Nanobody Design Against a DUF3572 Family Protein

A tryptophan near the C-terminus is the most distinctive residue of the site considered here, a largely helical surface on a DUF3572 family protein from Lichenihabitans. The binder is a nanobody of 124 residues. All structures and binding effects described are computed, and only experiment could confirm them.

Target sequence: MTKRPDMRPFATRSTAGPAALRLDAEALAATILTFLAADPDRLGDFLATSGITVDSIRDAAGQPGFATGILTFLASRDDLILELAAQERWRPEDLGTALVRLEGDRGWDGA

Starting nanobody: QVQLQESGGGLVQAGGSLRLSCAASGRTISTYTMGWFRQAPGKEREFVAAIGPTGGWTYDADSVKGRFAISRDNAKNTVYLQMNSLKPEDTAVYYCAARRVTPRGSGVGPEVYWGQGTQVTVSS

Structure prediction before any mutation:
Amino acid sequence: MTKRPDMRPFATRSTAGPAALRLDAEALAATILTFLAADPDRLGDFLATSGITVDSIRDAAGQPGFATGILTFLASRDDLILELAAQERWRPEDLGTALVRLEGDRGWDGA
Amino acid sequence: QVQLQESGGGLVQAGGSLRLSCAASGRTISTYTMGWFRQAPGKEREFVAAIGPTGGWTYDADSVKGRFAISRDNAKNTVYLQMNSLKPEDTAVYYCAARRVTPRGSGVGPEVYWGQGTQVTVSS
């Protein structure tokens, strides 16, 4: 059966990360999309995983759930988490924490 | 696909420690995000901790932060939960979960495999 709605990742204040890691889901997804689009190999990996074509990515970006999908994709790619964290001068654990927090139940609600 | 088997649960006094193991079979979990969840009697299942595929990041729920530590050994296809300073409220069945992403409509979604669970009982 489905888990409780209050299983959401908890945002912590005890160790302050960079201000960018207070982003909401839409802002973080936009940052991730920009990161993916800046490198043909990164973008290609996302497109192949998602089934989205380069010709359809603008239409897909307008669909409900696109932001969550971007977060879920990055959360599955430890290598890209490390690269994005290095680029933004974030700690990888802060980025991973943000991904889990912002995915919420949908990150583990699958079959 | 992936089969997960937890072990290491049992009865322990408050303040004590246990280490849970989650042995995976069927597939290597080296490309999976792994997590621990728990469910106490009469309560909904609750997130405990997660770890990225290579261990490059971890996340612990506030209720266990500083007391529990998730880790993984991909060579042994196994995930661990070290539980220290145990409290009676930690009493629950603990479940291991493995997650990857798959195509879903116009994007991606999680594919999650769950273990059978192991009982942890913390006496006061």

Numbering is sequential along each chain and does not follow an antibody scheme. In the starting model, the target's Trp108 is enclosed by the binder's Thr33, Phe37, Ala97, Arg99 and Val112. The binder's CDR2 loop gathers around the target's Asp78, while its Phe47, Trp57 and Tyr59 cover the target's Val100. Each design makes replacements in the running best, initially the starting nanobody, and is compared with it.

1. T33V, in CDR1, is expected to enhance affinity greatly. Threonine donates a hydrogen bond to the backbone of the target's Ala75 and lies against Trp108. Valine, similar in shape but without the hydroxyl, gives up the bond and keeps the tryptophan contact, while the binder's Val101 and Ser106 gain contacts with the target's Thr49 and Ala60, respectively. A nonpolar surface beside the indole ring appears to be worth more than the hydrogen bond. This design becomes the running best.

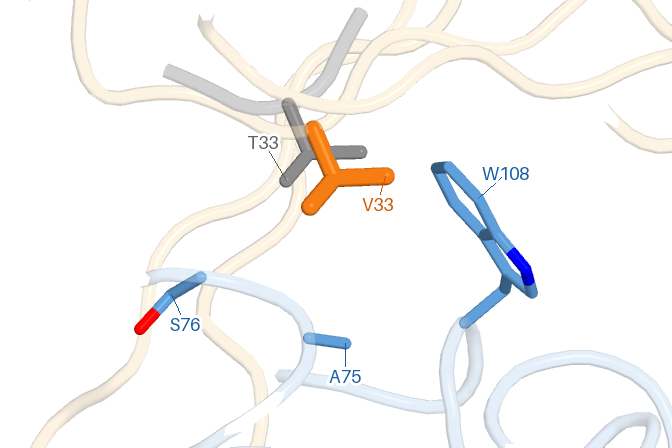
T33V (old side chain gray, new one orange) is shown with the target's Ala75, Ser76 and Trp108 (blue). Only one of the repeated predictions is pictured each time, with dashes for its possible hydrogen bonds; the description keeps to bonds found in a majority of the models.

2. With G56V in CDR2 and S106G and E111K in CDR3, predicted affinity is higher. Val56 trades glycine's backbone hydrogen bond to the target's Asp78 for packing against Asp78 and Leu82, and the binder's Trp57 loses its hold on Asp78 and Ile81. Gly106 gives up the Ala60 contact, and Lys111 only grazes the target's Ala111. The new nonpolar packing is a plausible cause, although this design alone cannot apportion credit. All three replacements enter the running best.

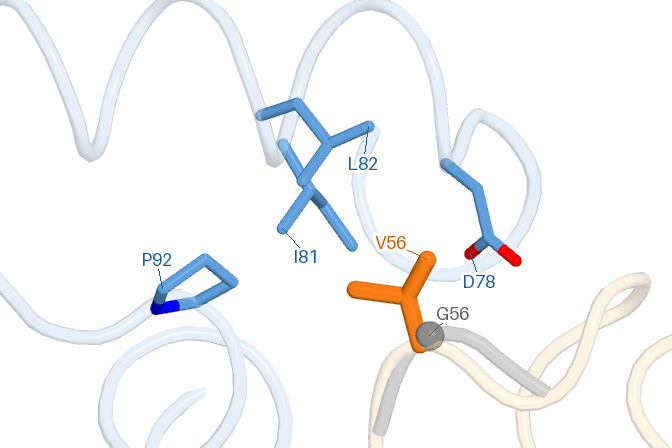
G56V is shown with the target's Asp78, Ile81, Leu82 and Pro92.

3. P53R, in CDR2, leaves predicted affinity essentially unchanged. Proline rests on the target's Ser76 and Asp78. Arginine still touches Ser76 and hydrogen-bonds to its backbone, with a further bond from its own backbone to Asp78, but it brings positive charge close to the target's Arg77. Bonding and repulsion may cancel, and Pro53 stays.

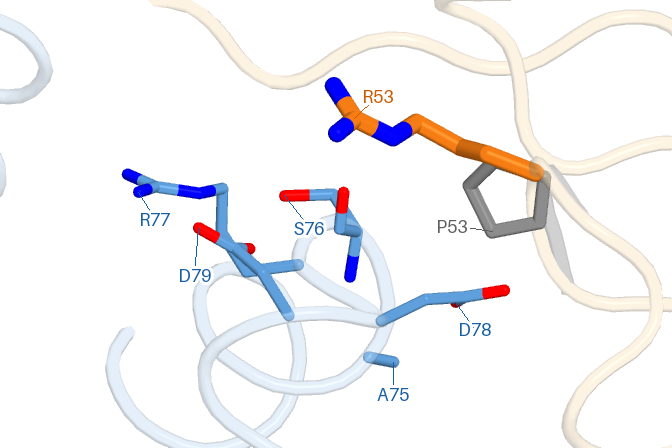
P53R is shown with the target's Ser76, Arg77 and Asp78.

4. Together, V33N, G55T and V56L are expected to reduce affinity sharply. No reliable binding mode emerges, so the new contacts are unknown. Asparagine puts a polar amide where valine meets the target's Ser76 and Trp108, threonine restricts a CDR2 glycine near Asp78, and leucine enlarges the side chain facing Leu82. Any of these could be responsible.

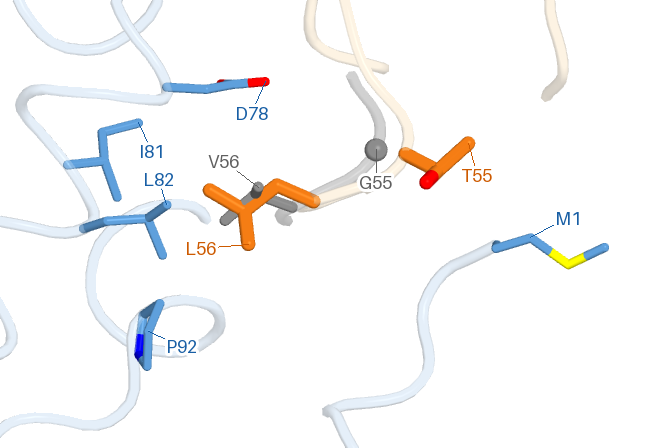
V56L and G55T are shown with the target's Asp78, Ile81, Leu82 and Pro92.

5. Predicted affinity is much lower with G52D. This CDR2 glycine lies at the margin of the target's Asp78, whereas the aspartate version docks differently and merely brushes the target's Thr97. The original arrangement probably lacks room for a side chain here, especially one that brings a second carboxylate toward Asp78.

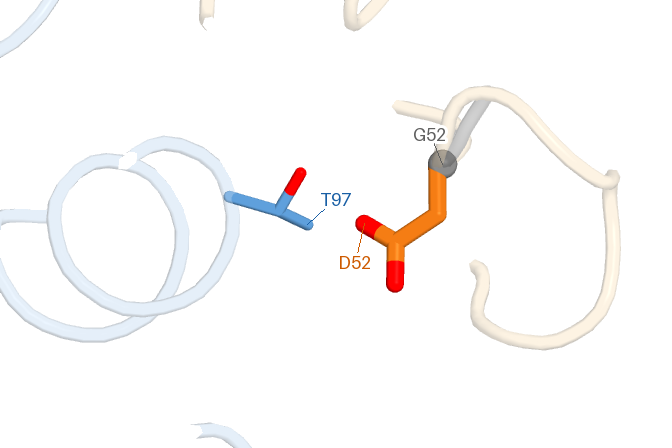
G52D is shown with the target's Thr97, the old binder being superimposed on the new pose.

6. V56G, which restores the starting glycine, is expected to reduce affinity substantially. Packing against the target's Asp78 and Leu82 gives way to faint contact with Asp78 and Glu93. The binder's Trp57 recovers its hydrogen bond to Asp78 and its contact with Ile81, but these do not compensate. This single replacement isolates the value of Val56, which probably lies in covering the nonpolar Leu82.

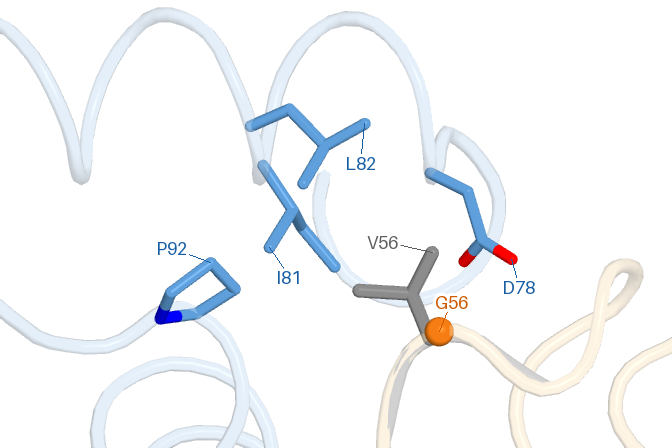
V56G is shown with the target's Asp78, Ile81, Leu82 and Pro92.

7. Combining G35E, P53N and G106A gives a far lower predicted affinity. Glu35, replacing a CDR1 glycine at the edge of the target's Trp108, forms a salt bridge with the target's Arg106. Asn53 adds hydrogen bonds to Asp78, and Ala106 reaches Gln63. The binder shifts, however: its Val33 and Ala97 leave Trp108, and its Arg99 loses a bond to the backbone of the target's Gly107. The added polar contacts seem a poor exchange for the enclosed tryptophan.

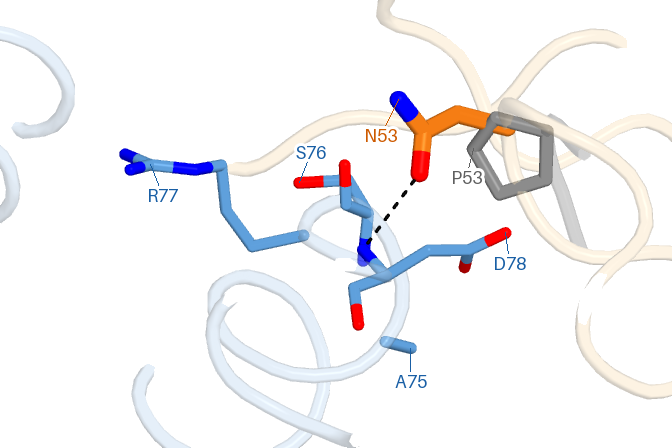
P53N is shown with the target's Ala75, Ser76, Arg77 and Asp78.

8. R99A, in CDR3, is expected to reduce affinity severely, and the complex can no longer be modelled with confidence. Arginine lies against the target's Thr72 and Trp108, forms a salt bridge with Glu103 and hydrogen-bonds to the backbone of Gly107. A methyl group has neither the reach nor the charge for this work, which marks Arg99 as a likely anchor.

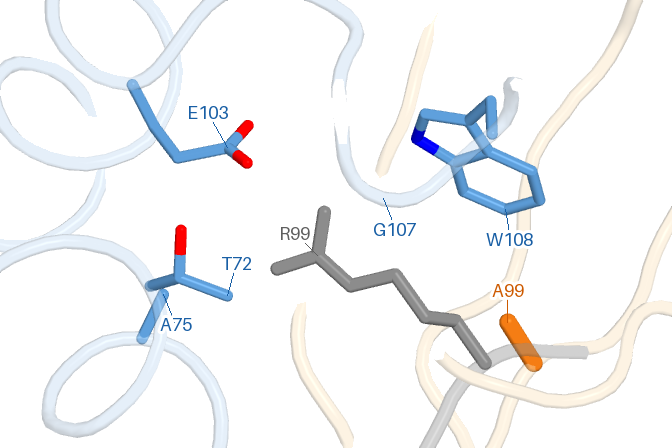
R99A is shown with the target's Thr72, Glu103, Gly107 and Trp108.

9. Predicted affinity falls steeply when W57H, T102Y and P110L are made together, and no dependable pose is found. Trp57 spans the target's Glu93, Gly96 and Val100, a stretch of helix that the smaller, more polar histidine would probably cover less well. In CDR3, Thr102 skims the target's Thr49 and Pro110 rests on the target's Gly107. Their replacements may also contribute.

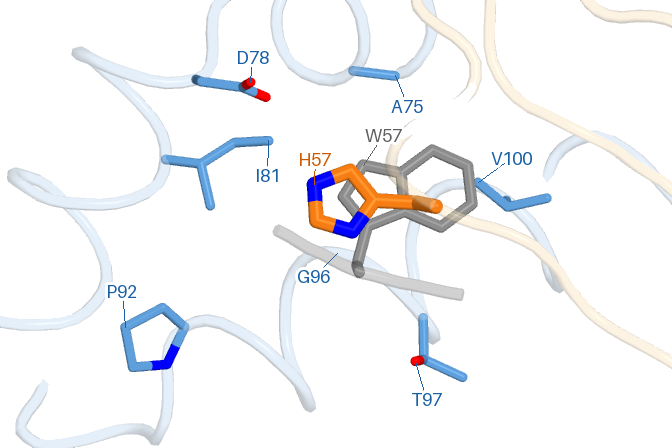
W57H is shown with target residues including Ile81, Gly96, Thr97 and Val100.

10. The design carrying V56L, Y59Q and T102I has a much lower predicted affinity and no well-defined placement. Tyr59 lays its ring across the target's Thr97, Val100 and Arg101, a broad surface that glutamine is unlikely to reproduce. Leu56 appears in a second design that loses its pose, but again in company, so neither it nor the peripheral Ile102 can be judged alone.

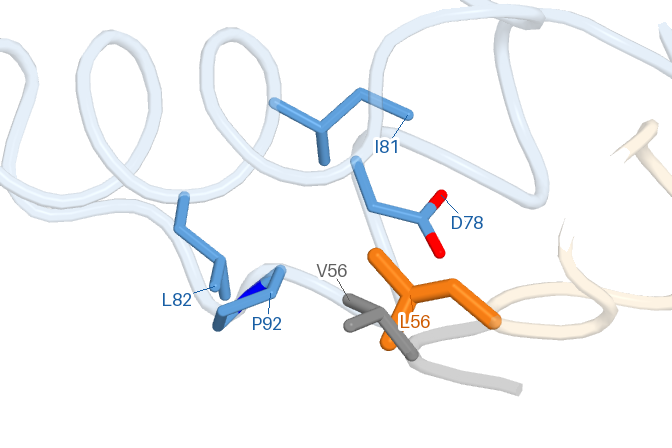
V56L is shown with the target's Asp78, Ile81, Leu82 and Pro92.

11. R104I is expected to have little effect on affinity. Neither side chain at this CDR3 position keeps steady contact with the target, which probably explains why losing the charge matters so little. The binder's Val101 gains a contact with the target's Phe73, without evident benefit, and Arg104 is retained.

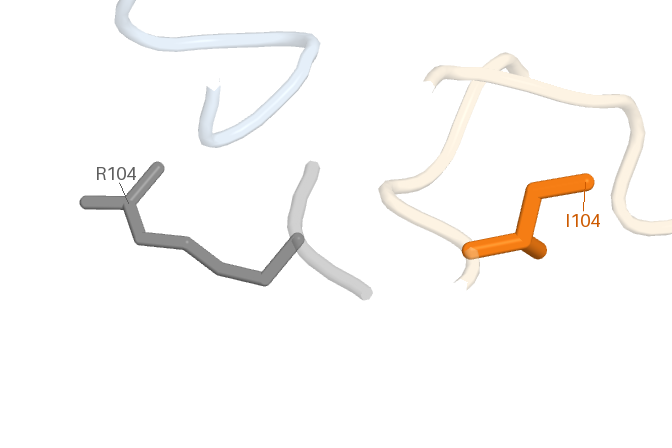
R104I is shown with the old binder superimposed on the new pose and no target residue near enough to draw.

12. With T54R, V101L and G107Q, predicted affinity stays about level. Arg54 keeps the backbone hydrogen bond to the target's Asp78 but replaces threonine's side-chain bond with packing. Leu101 extends valine's contact with the target's Thr49 and Thr72 to Phe73 and Ser76, and Gln107 reaches the target's Gly65. The combination is accommodated, perhaps through offsetting effects, but is not carried forward.

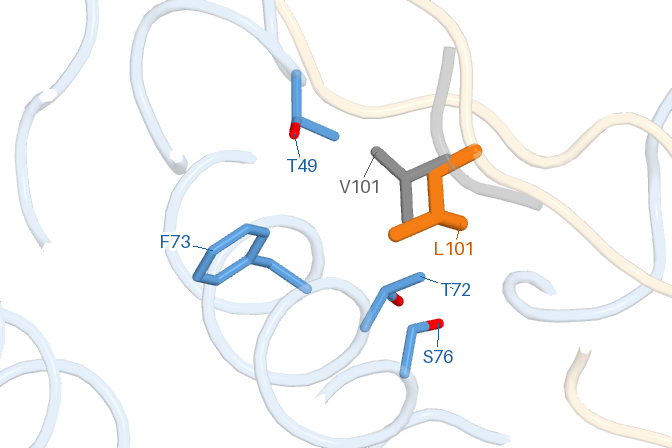
V101L is shown with the target's Thr49, Thr72, Phe73 and Ser76.

13. P110W makes no clear difference to predicted affinity. Proline touches only the target's Gly107. Tryptophan also spreads over the target's Thr68, Gly69, Thr72, Gly110 and Ala111, and hydrogen-bonds to the backbone of Arg106, Gly107 and Ala111. These contacts do not explain the neutral result, although ordering the target's flexible tail might carry a cost. Pro110 remains.

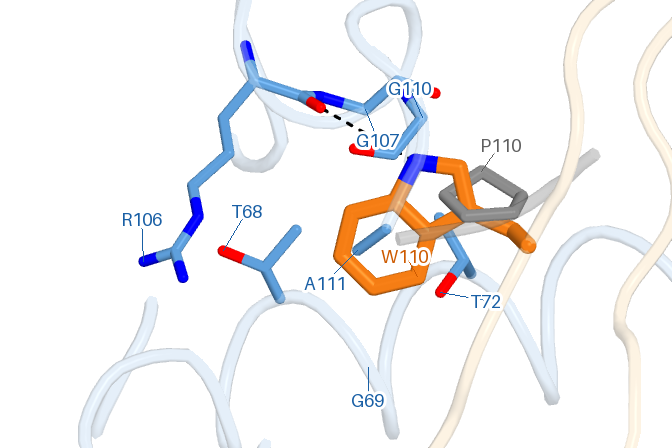
P110W is shown with the target's Thr68, Gly69, Thr72, Arg106, Gly107, Gly110 and Ala111.

14. Predicted affinity is about the same with R104S. Where arginine has no lasting partner, serine makes only glancing contact with the target's Ser50. Charged, nonpolar and small polar side chains thus fare alike, as suits a position outside the main interface, and the running best stands.

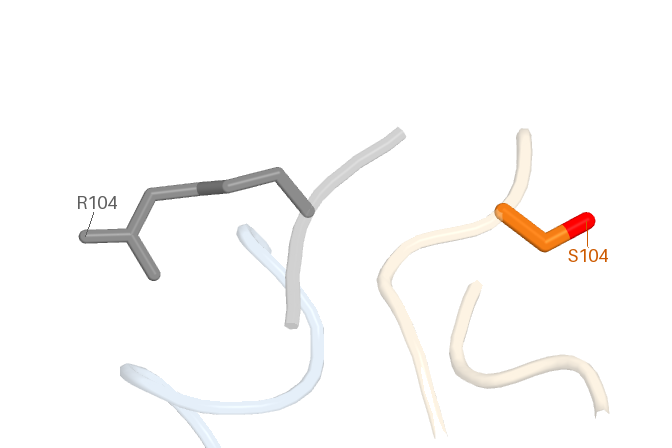
R104S is shown with the old binder overlaid on the new pose and no target residue within drawing distance.

15. P53V is expected to reduce affinity greatly, leaving no credible pose in place of the one that sets proline against the target's Ser76 and Asp78. Since arginine is tolerated, neither size nor loss of the proline ring is a sufficient explanation. Valine's branching next to the backbone may crowd the site or distort CDR2.

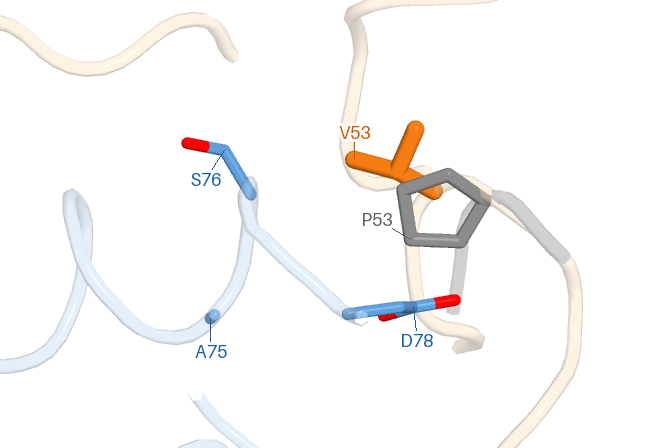
P53V is shown with the target's Ala75, Ser76 and Asp78.

16. V33M, R99L and V101N together give a markedly lower predicted affinity. Met33 and Leu99 both touch the target's Trp108 and Glu103, but leucine cannot form arginine's salt bridge or its bond to the Gly107 backbone. Asn101 leaves the target's Thr49 and hydrogen-bonds to the backbone of Gly69. The binder shifts, and its Val56 loses Leu82. Although the causes are entangled, nonpolar packing against an unpaired Glu103 is a likely liability, consistent with R99A.

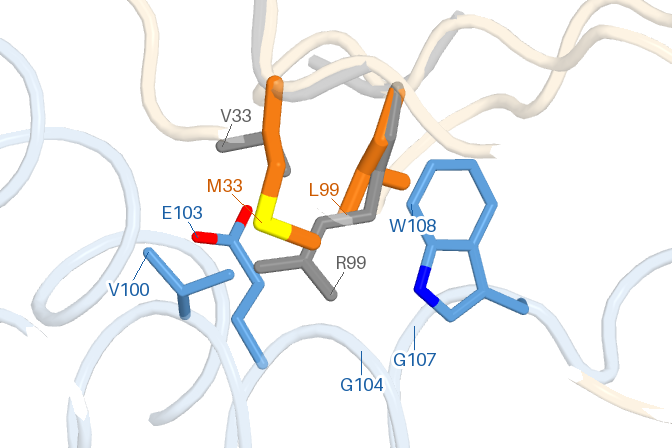
R99L and V33M are shown with the target's Val100, Glu103, Gly107 and Trp108, the old binder being superimposed on the new pose.

17. The replacements W57V, V101H and P110R are expected to reduce affinity heavily, and the binder's placement becomes uncertain. Valine removes the indole covering the target's Gly96 and Val100, histidine brings a polar ring to Thr49 and Thr72, and arginine adds positive charge near the target's Arg106. Both designs that shrink Trp57 fare badly, though neither isolates it.

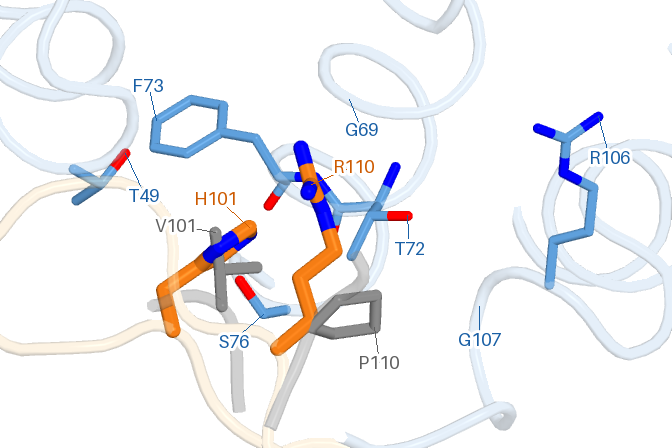
V101H and P110R are shown with target residues including Thr49, Thr72, Phe73, Arg106 and Gly107.

18. Predicted affinity is far lower with P53T, A97W and V101I. The nanobody adopts another binding mode: Trp97 meets the target's Val100 instead of Trp108, Thr53 scarcely touches Glu93, and Ile101 moves to Asp78, Ile81, Leu82 and Pro92. A bulky ring at position 97 may fill the space the target's tryptophan needs, and Thr53 shares the branching suspected in P53V.

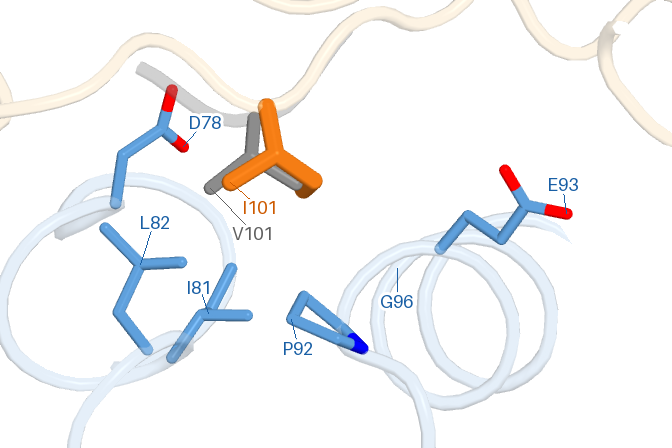
V101I is shown with the target's Asp78, Ile81, Leu82 and Pro92, the old binder being overlaid on the new pose.

19. Y59Q, P103A and V112R are jointly expected to reduce affinity by a wide margin, with no convincing complex formed. The aromatic cover over the target's Val100 is again removed, and a charged side chain replaces the valine flanking Trp108. Pro103 only skirts the target's Thr49, Ser50 and Gly51, but may help to shape CDR3. The separate contributions remain unresolved.

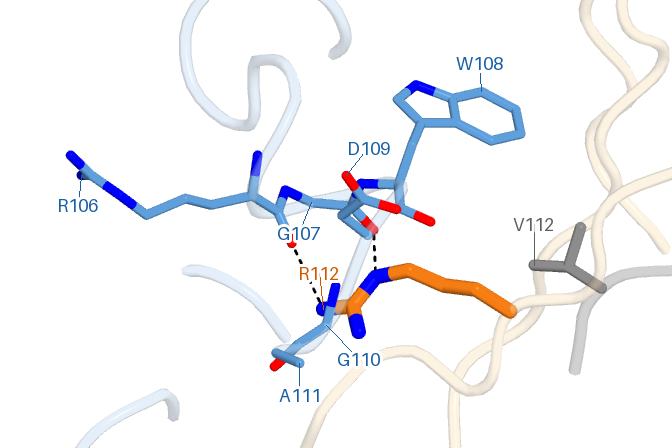
V112R is shown with the target's residues Arg106 to Ala111, including Trp108.

The best design overall is design 2, which carries T33V, G56V, S106G and E111K. It has a confidently modelled interface and a much higher predicted affinity than the starting nanobody.

Final nanobody: QVQLQESGGGLVQAGGSLRLSCAASGRTISTYVMGWFRQAPGKEREFVAAIGPTGVWTYDADSVKGRFAISRDNAKNTVYLQMNSLKPEDTAVYYCAARRVTPRGGGVGPKVYWGQGTQVTVSS

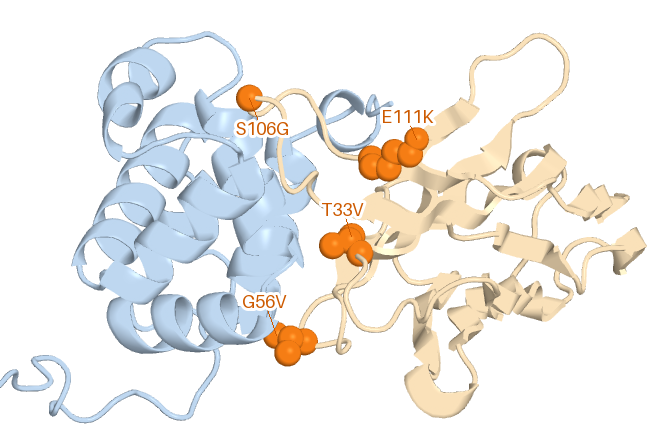
The whole final complex is shown with the target pale blue, the binder pale orange and the side chains that differ from the start as orange spheres.

The predictions favor a largely nonpolar enclosure for the target's Trp108, formed by the binder's Val33, Phe37, Ala97 and Val112 and completed by Arg99, whose charge pairs with the target's Glu103. Around the target's Asp78 and Leu82, they favor glycine at binder position 52, proline or arginine at 53, backbone hydrogen bonding from 54 and a compact valine at 56. The aromatic Phe47, Trp57 and Tyr59 cover the target's Val100, and an aliphatic side chain at binder position 101 appears to suit Thr49 and Thr72, though these preferences are not tested singly.

The clearest replacements to avoid are aspartate at 52, valine at 53, glycine at 56 and alanine at 99. Combined replacements also caution against charge or bulk in the tryptophan enclosure and against smaller side chains at 57 and 59. Position 104 is permissive, and additional contacts at 110 bring no predicted gain. On this surface, well-fitted nonpolar packing around the Arg99 salt bridge appears to matter more than extra hydrogen bonds.